Biochemist: The target is a flavin reductase family protein from Hyphomicrobiales: MTMTVMPQGFPSMDDAQFRAAMRQLAAGVAVVTTVDGGRRYGITVTSAASVSEDPPLISIGVNKQSWICDALMRSRTFCISILGASQRDIAVGFSRLPRESRFDAGEWTTLATGAPALVGAPAIFDCELFTSVEVKTHHLVIGRILTTRTADSAPLIYRDRKYLTVNEMAD

The starting design is a 69-residue minibinder: DDERRRRDEEEARIAGTLIRQMMKIIAFDDDDGDGRIDLEDIEEIFRAVEKIVREIREYVERRRRRRAR

Where does it sit?

Structural biologist: Its two helices lie across target strands bearing the hydrophobic V51, L57, F130, V133, V135, L140 and I142, bordered by loops carrying D54, P55, K136 and T137. All structures here are predictions, and the binding outcomes are computed from their interfaces rather than measured.

Biochemist: Each round mutates the template, the best binder so far. What do E44S, E55S and Y59F do in helix 2?

Structural biologist: Predicted affinity decreases. F59 keeps the tyrosine's packing against target P55, F130 and R144, and E44 had little contact to lose. However, binder positions 55 and 51 both stop hydrogen-bonding to target T131, which may contribute.

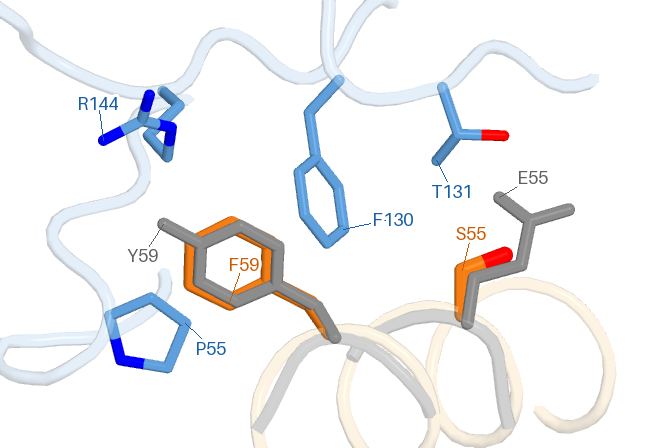
Y59F and E55S near target P55, F130, T131 and R144, with old side chains gray, new ones orange and target residues blue. The close-ups each come from a single predicted structure, whose polar contacts are dashed; the discussion ignores those that don't recur across predictions.

Biochemist: And I52Q with I56M?

Structural biologist: The predicted effect is strongly negative, and the binder cannot be placed reliably. I52 packed against target V133 and I142, and I56 against P55, L57 and F130. Polar glutamine and the longer methionine may fit this greasy patch poorly.

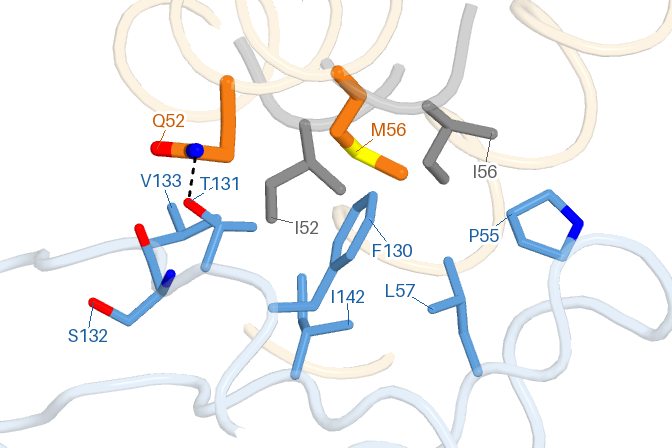
I52Q and I56M with target P55, L57, F130, V133 and I142.

Biochemist: What about T17W, A48D and I56F?

Structural biologist: That design is predicted to bind far more weakly, again with an uncertain position. The original residues touched target V51, V133 and the L57 patch, respectively. Bulky rings could crowd the interface, and aspartate puts charge beside a valine, but these explanations cannot be separated.

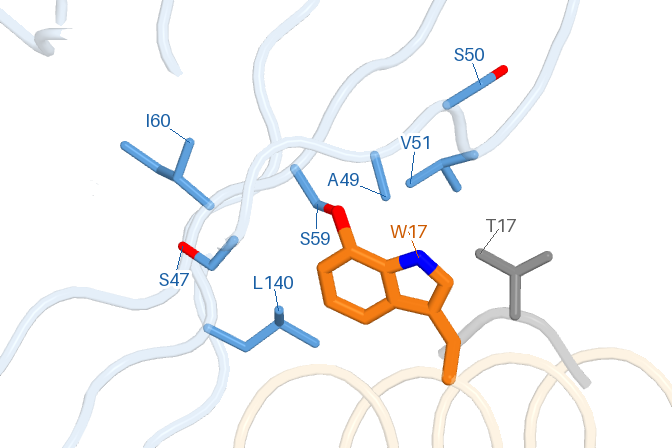
T17W near target A49, S50 and V51.

Biochemist: Next, E10L, I25Y and K51S?

Structural biologist: Predicted affinity decreases sharply. In helix 1, I25 nestled against target V135, H138 and L140. Tyrosine leaves V135 and hydrogen-bonds to the backbone of S47 and G61. The binder shifts, perhaps to accommodate the ring, and its Q21 loses target S59 and L140. S51 also gives up the bond to target T131, while L10 finds no lasting partner.

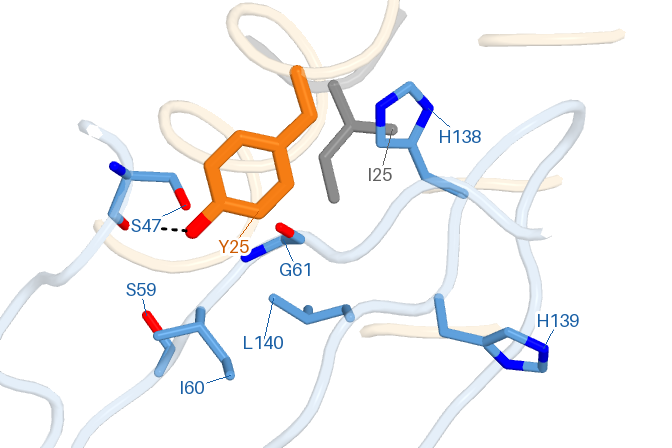
I25Y among target S47, G61, H138 and L140.

Biochemist: How do Q21L and D29Q fare?

Structural biologist: The predicted effect is negative. Q21 hydrogen-bonded to target S59 and the S47 backbone; leucine has no polar group for this and merely rests against S47. Q29 loses aspartate's bond to target T137. Either loss could matter.

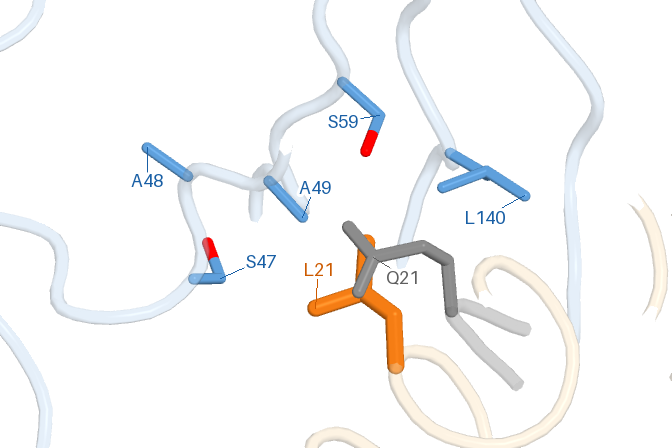
Q21L beside target S47, A49, S59 and L140.

Biochemist: And R36H, K51R and Y59N?

Structural biologist: This variant is predicted to bind more weakly. In the binder's loop, H36 drops the salt bridge to target D15, while R51 no longer bonds to T131. The small N59 retains only target F130 of the ring's three partners, and binder V60 leaves target P55.

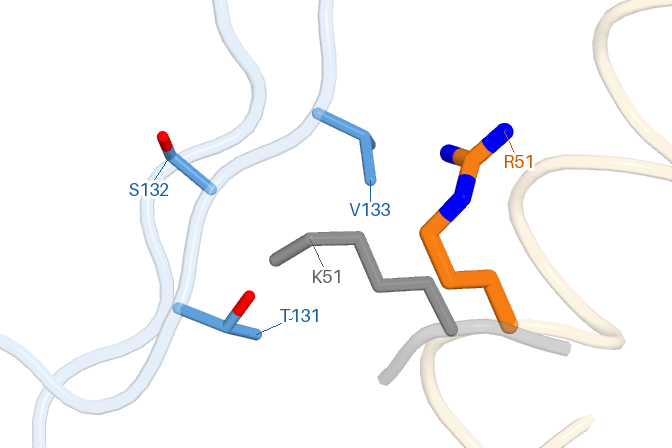
K51R near target T131, S132 and V133.

Biochemist: What happens with D29S and A48L?

Structural biologist: Predicted affinity increases, and this becomes the template. Serine keeps the hydrogen bond to target T137 without a charge, and leucine offers target V133 more hydrophobic surface than alanine did. Either could help. Binder K51 loses target T131 and V133, so those contacts appear dispensable.

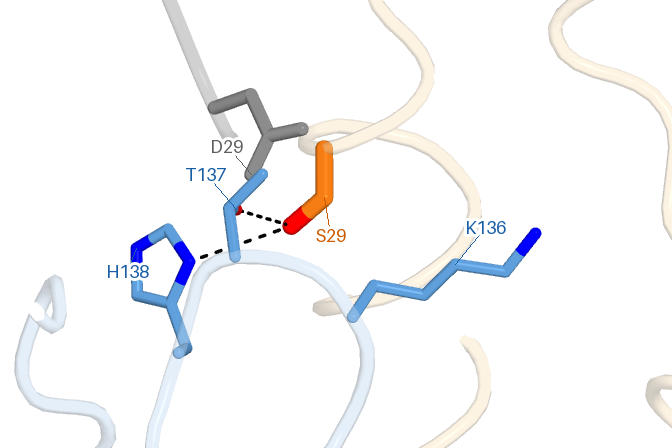
D29S beside target K136, T137 and H138.

Biochemist: On that template, I25L, D30Q and I56V?

Structural biologist: Predicted affinity is about the same, so none is kept. L25 adds target G61 to isoleucine's contacts, while the shorter V56 loses target L57; these might offset each other. Neither residue at loop position 30 engages the target consistently.

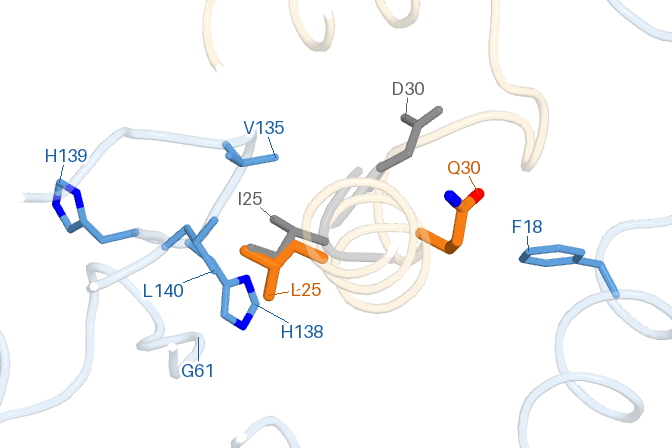
I25L and D30Q with target F18, G61, V135, H138 and L140.

Biochemist: And M22L with D34S?

Structural biologist: The predicted effect is neutral, and the template stays. Leucine covers target V135 and L140 as methionine did, and position 34 only grazes target D15 either way.

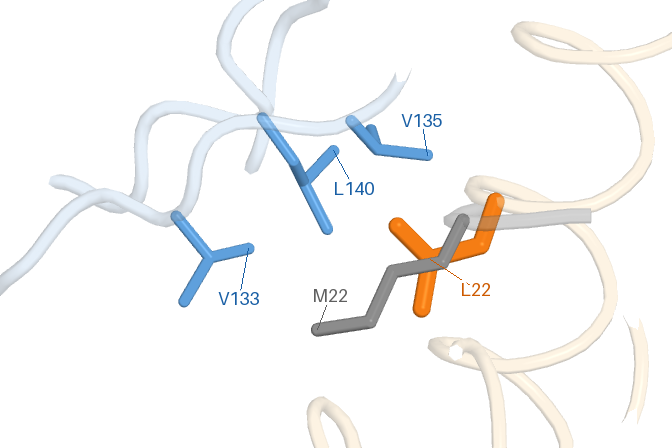
M22L near target V133, V135 and L140.

Biochemist: What of R36W, D41G and L48A?

Structural biologist: The predicted effect is strongly negative. Glycine removes the salt bridge to target K136 and may loosen helix 2, while alanine presents less surface to target V133. W36 settles against target S12, where arginine only brushed M13, and binder K51 regains its bond to T131, but these evidently do not compensate.

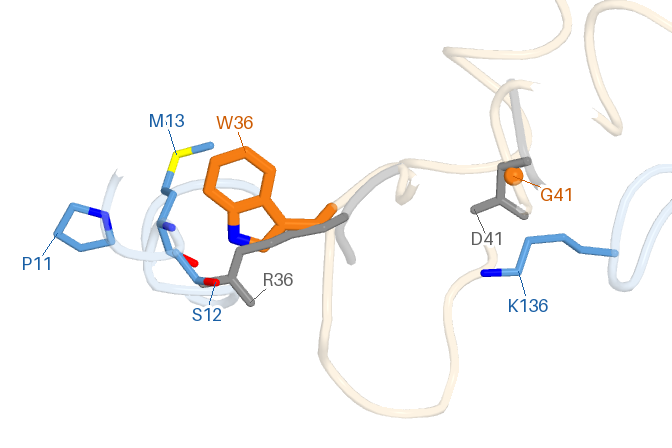
R36W and D41G with target S12, M13 and K136.

Biochemist: Then I25D and F28K?

Structural biologist: Predicted affinity decreases. D25 still touches target V135 and H138 but loses L140, and a carboxylate probably suits that largely hydrophobic spot poorly. Position 28 trades phenylalanine's contact with the target's M22 for lysine's with H138.

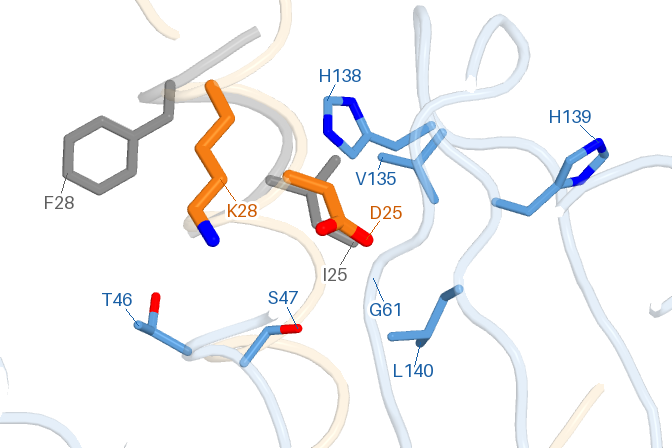
I25D and F28K around target V135, H138 and L140.

Biochemist: How about T17V and M22I?

Structural biologist: Predicted affinity barely moves, so neither is retained. Valine packs against target V51, which threonine only skims in this template. Isoleucine preserves the contacts with target V135 and L140, suggesting that position 22 accepts several aliphatic shapes.

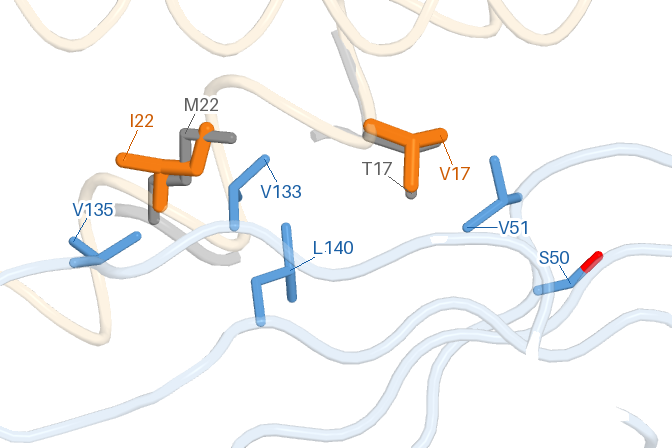
M22I and T17V with target V51, V135 and L140.

Biochemist: And M22L, I25L and F28M together?

Structural biologist: This design is predicted to bind more tightly and becomes the template. L22 holds target V135 and L140, and L25 adds G61. M28 leaves the target's M22 and just brushes H138, while binder S29 gains contact with target K136 and a bond to the T137 backbone. Each leucine appeared earlier in a neutral combination, so the gain may need F28M or the whole set.

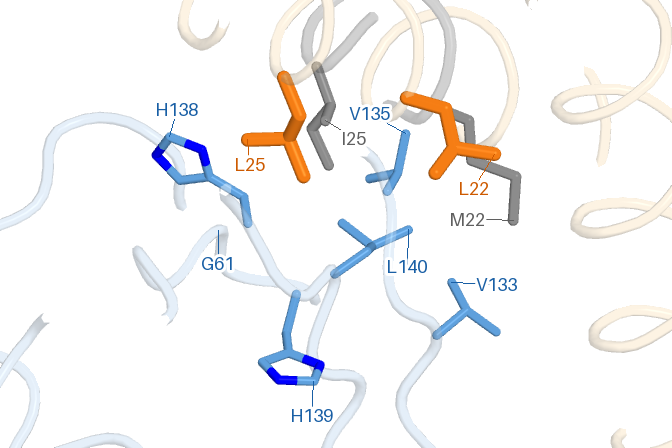
I25L and M22L against target G61, V135, H138 and L140.

Biochemist: From there, I14V, K24R and I26V?

Structural biologist: The predicted effect is neutral, leaving the template in place. V14 still reaches target V51 and S52, and R24 gains only glancing contact. V26 keeps target K136 but loses V135, which binder L48 now touches, possibly compensating.

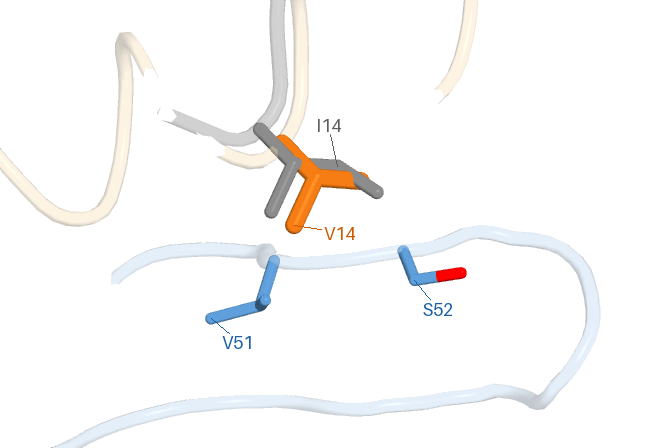
I14V beside target V51 and S52.

Biochemist: What do R36Y and Y59P give?

Structural biologist: Predicted affinity decreases greatly. Y36 swaps arginine's hydrogen bond to target S12 for one to the M13 backbone. P59 loses all the ring's packing, and proline probably distorts helix 2: binder V60 leaves target P55, and binder R63 loses its salt bridge to D54.

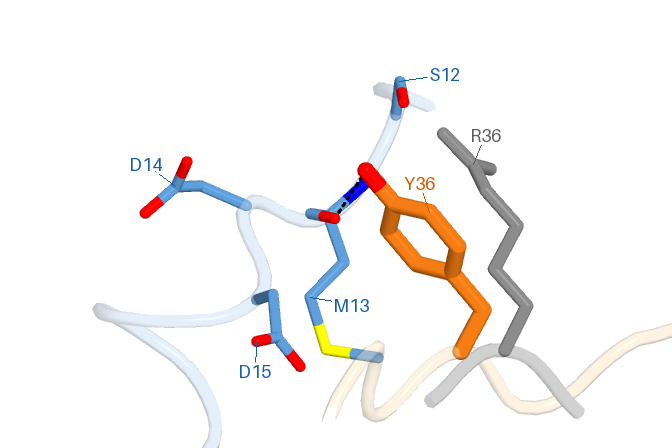
R36Y near target S12, M13 and D15.

Biochemist: And I26V with E55L?

Structural biologist: Predicted affinity is essentially unchanged, and neither is adopted. V26 again loses target V135. L55 replaces the hydrogen bond to target T131 with packing against F130 and T131, so that bond seems replaceable.

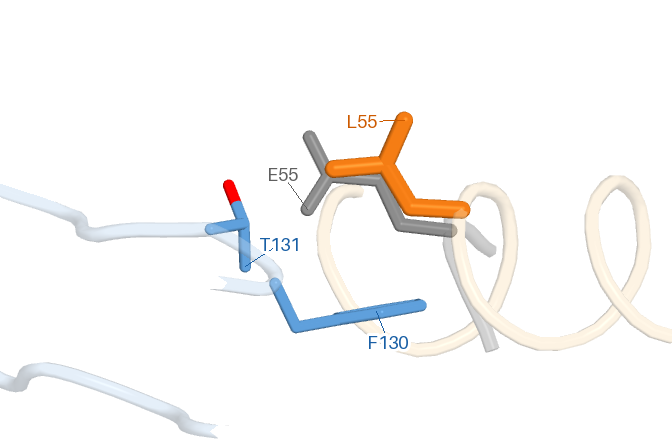
E55L beside target F130 and T131.

Biochemist: Which design comes out best?

Structural biologist: The one carrying M22L, I25L, F28M, D29S and A48L. It has a confidently modelled interface and is predicted to bind more tightly than the start: DDERRRRDEEEARIAGTLIRQLMKLIAMSDDDGDGRIDLEDIEEIFRLVEKIVREIREYVERRRRRRAR

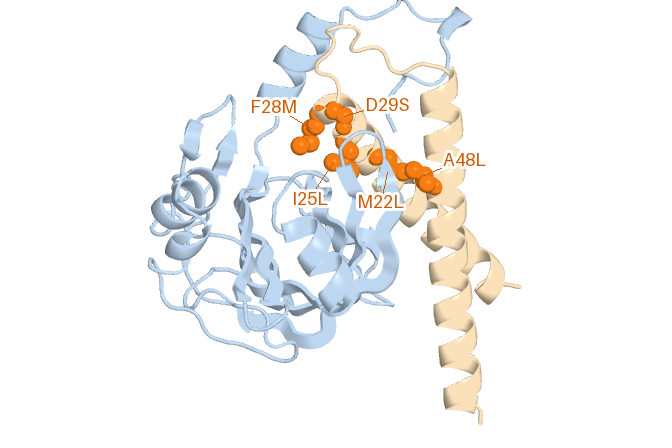
The final complex, with the target pale blue, the binder pale orange and side chains that differ from the start as orange spheres.

Biochemist: So what does this target want from a binder?

Structural biologist: The predictions favor aliphatic side chains along its strands: binder 14 and 18 on target V51, 22 and 25 on V135 and L140, 48 and 52 on V133, and 56 among P55, L57 and F130. They also favor keeping an aromatic ring at binder 59, against target P55, F130 and R144.

Around that core, the favored design has Q21 hydrogen-bonding to target S47 and S59, a small polar residue at 29 for target T137, and salt bridges from binder D41 to target K136 and binder R63 to target D54.

Conservative swaps at binder 14, 22 and 26 look tolerated. Although the mutations come in groups, the predictions argue against charged or polar residues on the hydrophobic patches, bulky rings at 17, 25 or 56, and glycine or proline in helix 2.